# A minibinder against a Thermococcus exonuclease

The target is an exonuclease from Thermococcus, or possibly one domain of it: MIIVVYHNINATRKLEEFAKIAFGFDVDLLVISKPTGTAAQMGVPEIHKEAFKRGKNVLIVGDLPDAIEVVQPDKIYTITKFGKPTNWEELREKLKEKKVMFIFGGTEPGLGKKEIEMGTPINIKWEIGELGELAILLHELKR

The starting binder is a 70-residue miniprotein: MDAERFKQLVRDGEFDEVFSVLLRILRQGASKEELEELIDFVIDMIEEEGDEGNEHLRNLLKILKIRLNQ

Structure prediction before any mutation:
């Protein structure tokens, strides 16, 4: 089971594109944590509508502890350039029987130290922004 | 008591406060029967709003269903 969390996003366009990628790859659950600004006012209603239309699963929560409380994942990874390189084969094996949560940061400079420490920090190798990192992650996990 | 508070907050449209109350219900270890009762209530509220209800009701329903299936 693949759970993807987008944390602390304030831009409608980025939220909508992130959701498009997650729904397109058919993640088991997309969690939006602590949306603010236009992402909260305009983006959240739109991705809820899109998820319903496409039969996809989305959840909105106030902060990361709420996401963890509701979902109760078996394993948490935080996506950060400060993490260890990703072992794709190991992750794919883990996903066969476990609920795995992947946390992405939505606002510069990304996830802070407290947020990174909520999971095992891993990097996607390329510093191409969270939209590209999400696409690479999901492609490798579902390969 | 928390279940009645949840229902009243939903009727009042106080969705920020109701989210906090729901998390408290879940932390206290709501039974499957209590979760099913709250699910039925939220479904009724969605039906009263017509079509698909509002996003807040759908979000509450998702939380309840995630926990019922665990």
């Amino acid at each position: 089971m693949i759970i993807v969390v987008y944390h602390n996003i304030n831009a409608t366009r980025k939220l909508e594109e992130f959701a498009k990628i997650a729904f397109g790859f058919d993640v088991d659950l997309l969690v939006i944590s602590k949306p603010t600004g236009t992402a909260a006012q305009m983006g959240v209603p739109e991705i809820h509508k899109e998820a319903f239309k496409r039969g996809k699963n989305v959840l909105i929560v106030g902060d990361l502890p709420d996401a963890i409380e509701v979902v109760q994942p078996d394993k948490i990874y935080t996506i950060t350039k400060f993490g260890k390189p990703t072992n794709w084969e190991e992750l794919r094996e883990k996903l066969k029987e476990k609920k795995v949560m992947f946390i992405f940061g939505g606002t510069e400079p990304g996830l802070g130290k407290k947020e990174i420490e909520m999971g095992t920090p891993i990097n996607i190798k390329w510093e191409i922004g969270e939209l590209g990192e999400l696409a690479i992650l999901l492609h490798e996990l579902k390969r | 008591m928390d279940a009645e508070r949840f229902k009243q907050l939903v009727r009042d449209g106080e969705f920020d406060e109701v989210f906090s109350v729901l998390l408290r219900i879940l932390r206290q270890g709501a039974s499957k029967e209590e979760l099913e009762e709250l699910i039925d209530f939220v479904i009724d509220m969605i039906e009263e709003e017509g079509d698909e209800g509002n996003e807040h009701l759908r979000n509450l329903l998702k939380i309840l269903k995630i926990r019922l299936n665990q």

The site spans a target helix bearing P45 and H48, a strand running from N57 to V61, and another helix bearing D66, E69 and V70. The binder's fourth helix lies across all three, while its second helix meets target V61, D66 and E69. All structures and binding effects here come from computation, and none is an experimental result.

Each design is made from, and compared with, the template, meaning the best design so far.

## The loop before helix 4 and the target's strand

What does E52A do, given that binder E52 sits in a loop with no stable target contact? Affinity is expected to stay about the same. Alanine makes no contact either, so the acidic side chain appears dispensable.

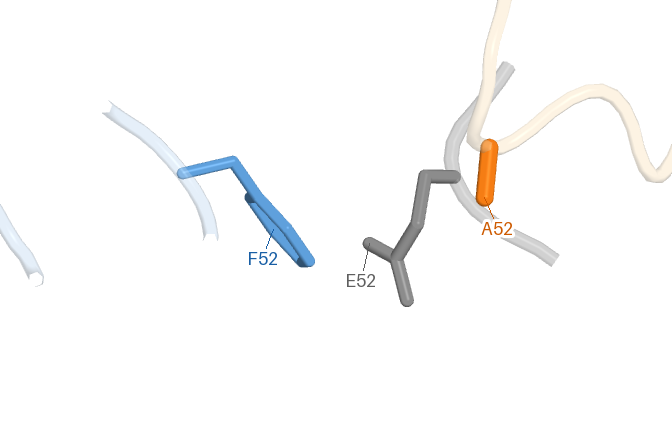
Binder mutation E52A beside target F52, with the old side chain in gray, the new one in orange and target residues in blue. Each close-up shows one of several predicted models, with close polar atoms joined by dashes; only those that persist from model to model count as bonds in the text.

In helix 4, binder N59 rests against target I60 and hydrogen bonds to its backbone; what follows from N59K? This mutation is expected to reduce affinity. The binder adopts a different pose, with the lysine against target Q72. A long, charged side chain probably cannot replace a short amide that pairs with the strand's backbone.

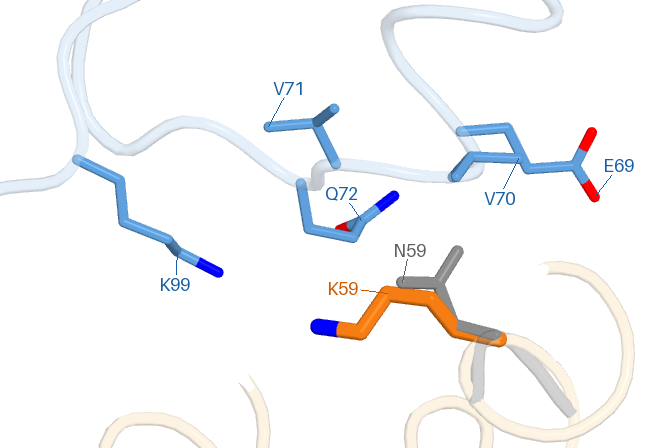
N59K with target E69, V70, V71, Q72 and K99, the old binder overlaid on the new pose.

How does E52P fare, putting a rigid residue in place of the binder's noncontacting glutamate? No real change in affinity is predicted. The proline touches target F52, but this contact at the rim seems to add little.

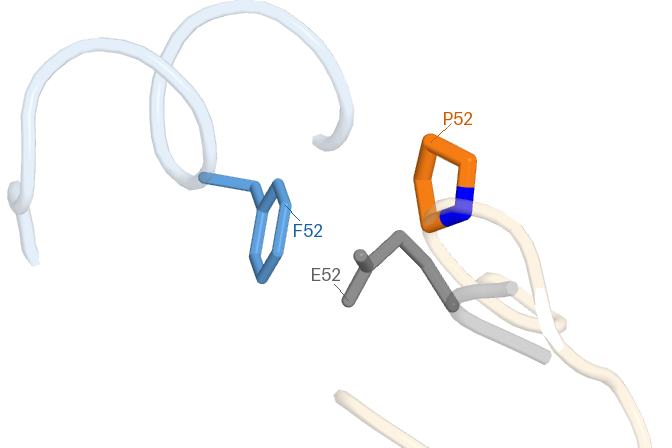
E52P near target F52.

What if the same glutamate takes an aromatic ring, in E52H? Again, affinity is expected to hold steady. Histidine also reaches target F52. With alanine, proline and histidine all tolerated, this looks like a permissive position.

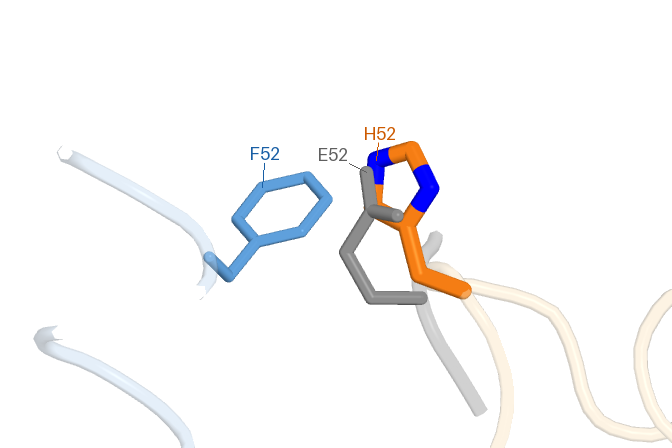
E52H near target F52.

Next door, binder G53 has no lasting contact with the target; what does G53Y bring? It is expected to enhance affinity, and the design becomes the template. The tyrosine lies against target H48, K49 and F52 and hydrogen bonds to both the side chain and backbone of H48. The likely benefit is that a ring with a polar tip covers helix surface that glycine leaves bare.

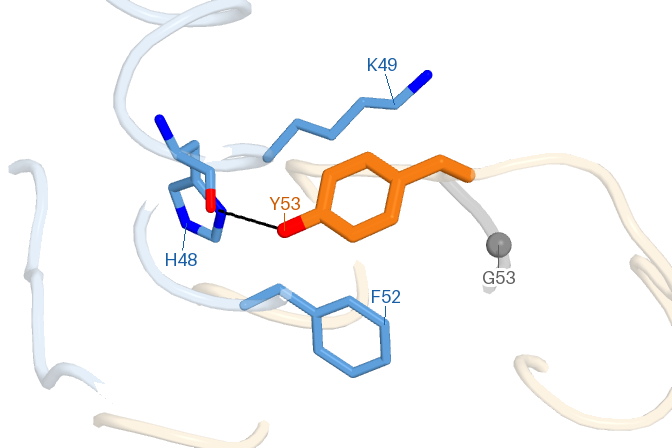
G53Y with target H48, K49 and F52.

## Helix 2 and the ends of helix 4

Binder L23 touches target D66, L26 has no steady contact, and K62 hydrogen bonds to target N57 while leaning on L59; what is the effect of L23R/L26F/K62E? The combination is expected to reduce affinity sharply. R23 only grazes target E69, F26 makes no stable contact, and E62 lies against target L29, N57, V58 and L59 without the hydrogen bond. Other contacts rearrange, and binder F19 leaves target V61 and D66. Charges placed near nonpolar surface may be costly, but no single mutation can be blamed.

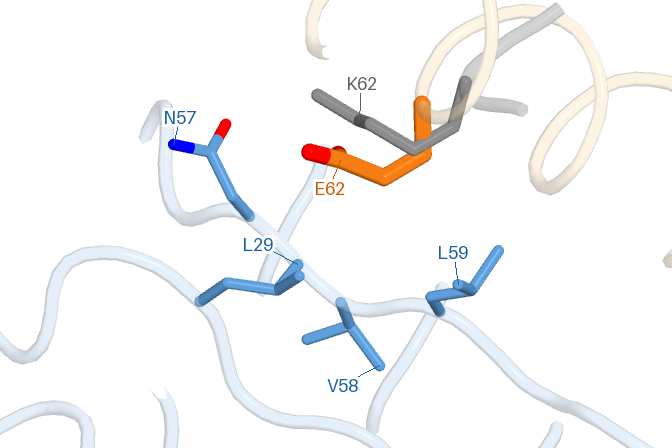
K62E with target L29, N57, V58 and L59.

What happens with L23M alone, changing the binder leucine that touches target D66? A large gain in affinity is expected, and this becomes the template. Methionine keeps the D66 contact and extends to target V70. Binder R27 gains a salt bridge with target D66, while binder R67 loses its contact with V70. The flexible, unbranched side chain probably fits this space better and lets helix 2 settle against the acidic helix.

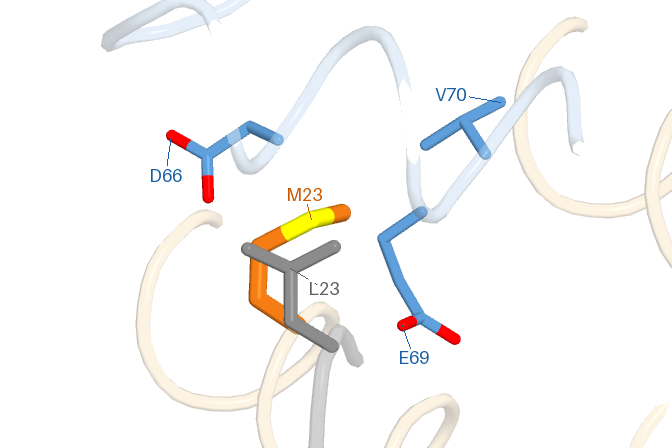
L23M with target D66, E69 and V70.

Binder V18 has no steady contact, E55 lies on target P45 and H48, and Q70 touches target Q72 and hydrogen bonds to the backbone of V70 and V71; how does V18A/E55Y/Q70N compare? Together they are expected to enhance affinity, and all three enter the template. A18 stays off the target, while Y55 covers target V44 as well as P45 and H48. N70 keeps the bond to the V70 backbone, drops that to V71, and bonds to target Q72 and K99. Binder M23 also reaches target E69. Better nonpolar coverage and new polar partners are both plausible causes, and their shares are unknown.

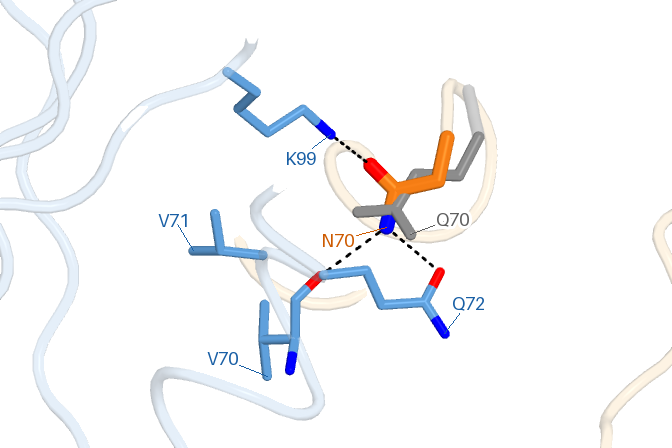
Q70N with target V70, V71, Q72 and K99.

## The middle of the interface

What comes of F19Y/E33A/I63M, when binder F19 touches target V61 and D66, E33 has no stable contact, and I63 sits on target L59 and V70? Predicted affinity is essentially unchanged, so the template stays. Y19 has no steady contact, nor does A33, and M63 keeps isoleucine's partners. Binder N70 regains a bond to the target's V71 backbone. Either the F19 contacts matter little or the other changes offset their loss.

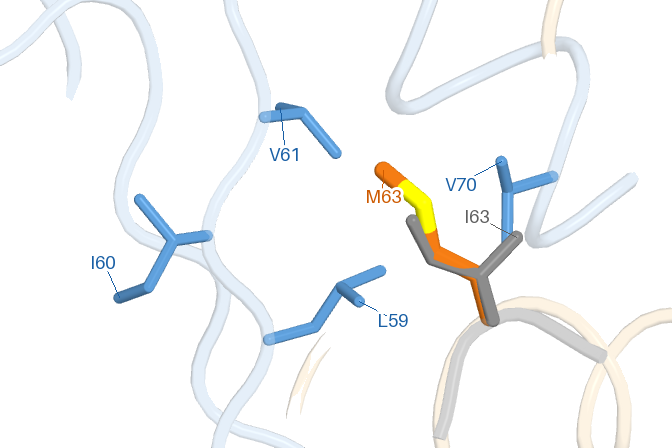
I63M with target L59, I60, V61 and V70.

In the template, binder N59 touches target H48 and I60, hydrogen bonding to H48 and to the I60 backbone; what does lengthening it with N59Q do? It is expected to reduce affinity greatly. Glutamine keeps the backbone bond and meets target L59 and I60, but loses H48. Binder Y53 also loses its packing and backbone bond with H48. The extra methylene seems to upset the arrangement around that histidine, so an amide alone is not enough.

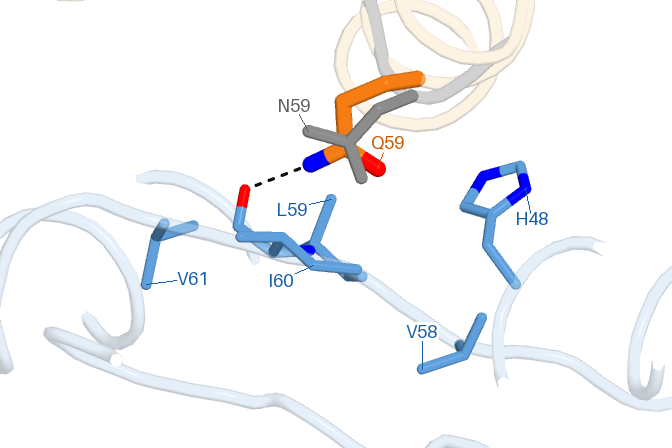
N59Q with target H48, V58, L59, I60 and V61.

Binder Y55 covers target V44, P45 and H48; what if Y55F removes its hydroxyl? Affinity should be about the same, according to the model. Phenylalanine covers the same residues, suggesting that the ring does the work.

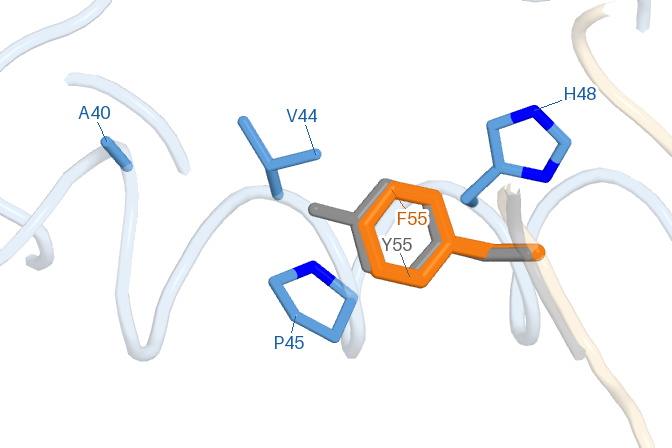
Y55F with target A40, V44, P45 and H48.

How does F19L/Y53F/I63W turn out, where binder F19 meets target V61 and D66, Y53 bonds to H48 and lies along the same target helix, and I63 contacts L59 and V70? A steep reduction in affinity is expected. L19 makes no steady contact, and F53 keeps its packing but loses the hydrogen bonds. W63 spreads over target L59, V61, D66 and V70 and bonds to the I60 backbone. Binder M23 leaves target V70, R27 trades its D66 salt bridge for one with E69, and R67 loses its own. Tryptophan may crowd its neighbors, and the missing hydroxyl may matter too, but the effects cannot be separated.

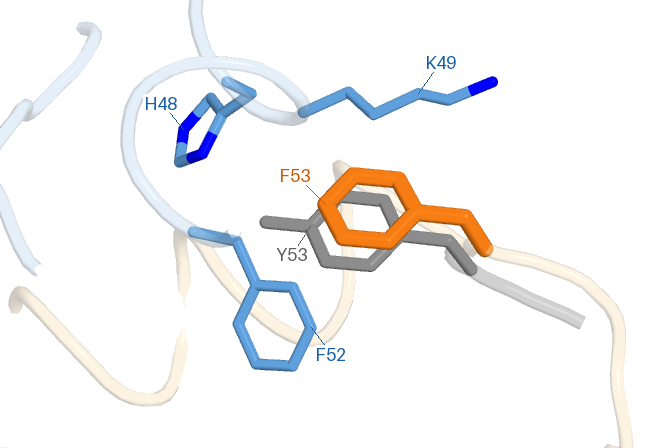
Y53F with target H48, K49 and F52.

What does K62L do to a binder lysine that bonds to target N57 and rests on L59? It is expected to leave affinity much as it is. Leucine keeps only the L59 contact, so the hydrogen bond appears optional when a nonpolar side chain takes over.

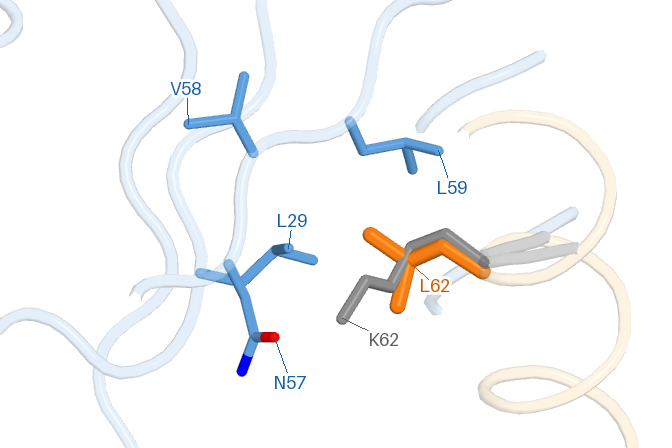
K62L with target L29, N57, V58 and L59.

What about a nonpolar swap, N59I, at the binder asparagine that bonds to target H48 and I60? This is expected to reduce affinity severely. Isoleucine touches both residues but cannot hydrogen bond through its side chain, and binder Y53 loses its bond to the H48 backbone. Filling the space apparently does not compensate for leaving polar groups unpaired.

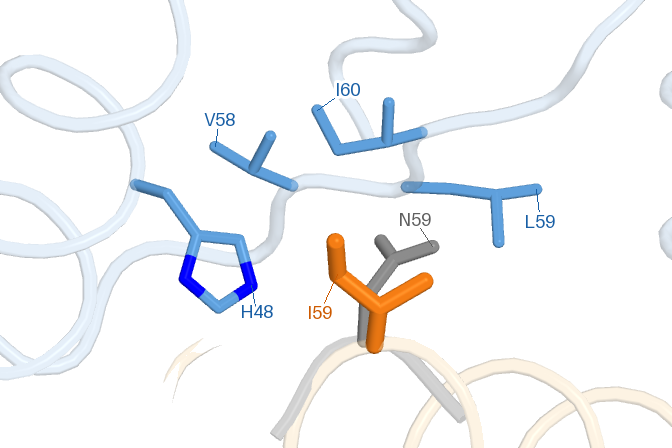
N59I with target H48, V58, L59 and I60.

And what results when N59P replaces that same link to target H48 and I60? Here too, affinity is expected to fall a long way. The model finds no reliable binding arrangement, so no new contacts can be described. Proline lacks the side-chain amide and may also distort helix 4.

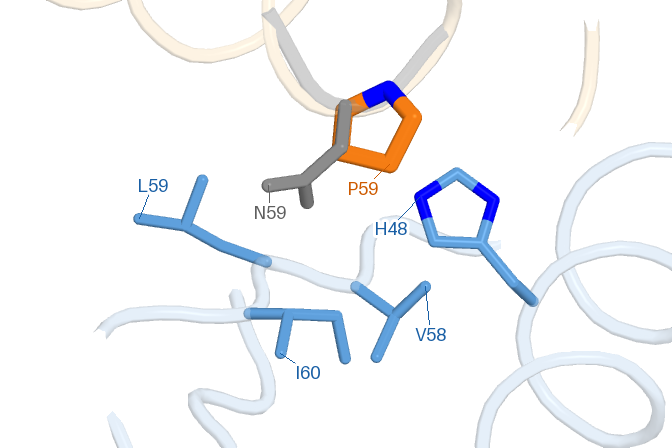
N59P overlaid on the template's pose, with target H48, V58, L59 and I60.

## The flanking target helices

Binder I63 spans target L59 and V70; what is the effect of shortening it with I63V? Little difference in affinity is expected. Valine keeps V70 and gives up L59, which suggests that this nonpolar position has some latitude in size.

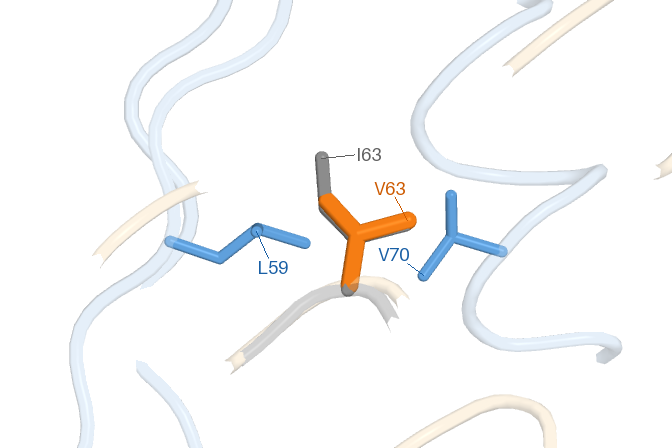
I63V with target L59 and V70.

Binder R67 forms a salt bridge with target E69; how does R67L fare? It is expected to reduce affinity substantially. Leucine lies against target V70 and Q72, and the pose shifts. Binder R27 picks up a salt bridge with E69, F19 leaves target D66 and gains L59 and V70, and Y53 loses its hydrogen bonds to target H48. The R67 charge pair probably helps hold the whole binder in register.

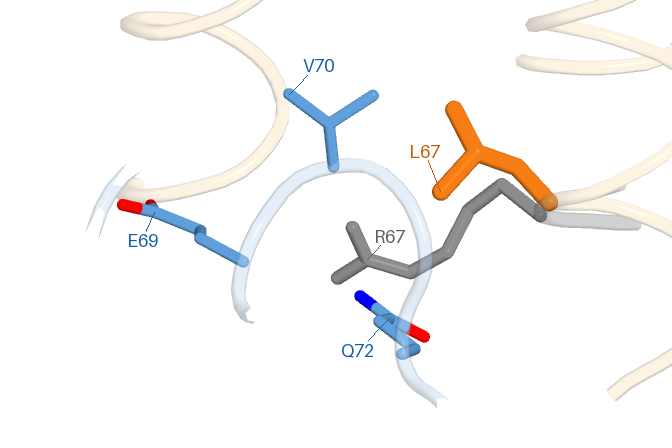
R67L with target E69, V70 and Q72, the old binder overlaid on the new pose.

What does Y55S do, trading the binder ring over target V44, P45 and H48 for a small polar group? The expected result is reduced affinity. Serine reaches only H48, binder N59 loses its bond to that histidine, and M23 loses target E69. Since phenylalanine is tolerated, the likely cause is the missing ring, which leaves V44 and P45 uncovered.

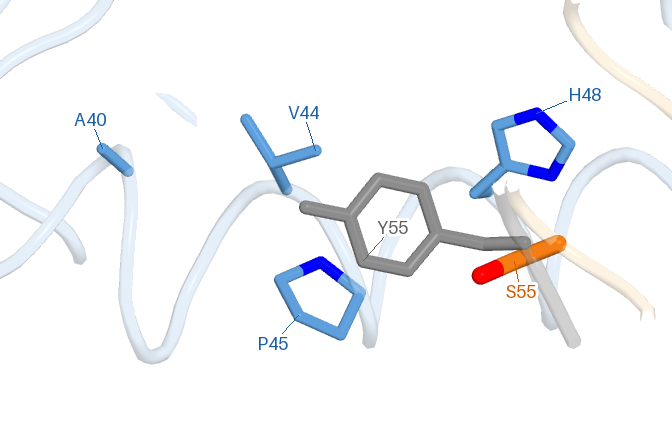
Y55S with target A40, V44, P45 and H48.

## What the target wants

The best design carries V18A/L23M/G53Y/E55Y/Q70N, has a confidently modelled interface, and is expected to have much higher affinity than the starting binder.

Its sequence is: MDAERFKQLVRDGEFDEAFSVLMRILRQGASKEELEELIDFVIDMIEEEGDEYNYHLRNLLKILKIRLNN

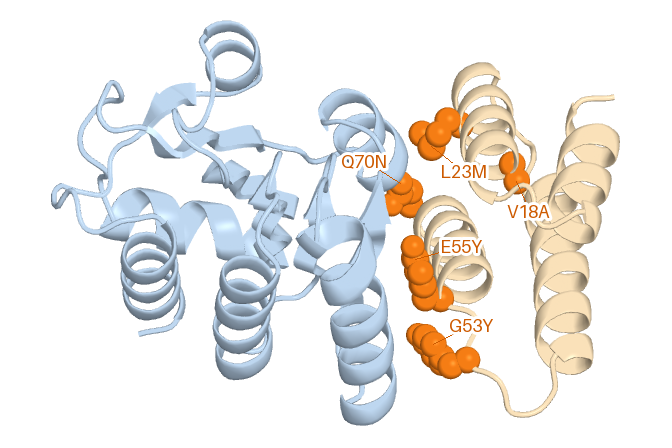
The final complex, with the target in pale blue, the binder in pale orange and side chains that differ from the start as orange spheres.

The predictions favor a binder that surrounds target H48. Asparagine at binder position 59 links that histidine to the I60 backbone, and none of the replacements tried preserves predicted affinity. Tyrosine at 53 supplies a ring and hydrogen bonds along the same helix, while tyrosine or phenylalanine at 55 covers target V44 and P45.

On the acidic side, they favor methionine at binder position 23, reaching target V70, and arginine at 67, paired with target E69. Binder R27 pairs with target D66 in the best design, though it is never mutated. Between the two sides, a modest nonpolar residue suits binder position 63, lysine or leucine serves at 62, and the untested I66 covers target L29 and V70. Binder position 52 accepts varied side chains, and N70 offers polar contacts at the edge, with its own contribution unresolved.

The changes to avoid are replacing binder N59, removing the charge at 67 and shrinking the ring at 55 to a small polar group. Arginine at 23, glutamate at 62, phenylalanine at 53 and tryptophan at 63 call for caution, although each appears only in a combination with much weaker predicted binding.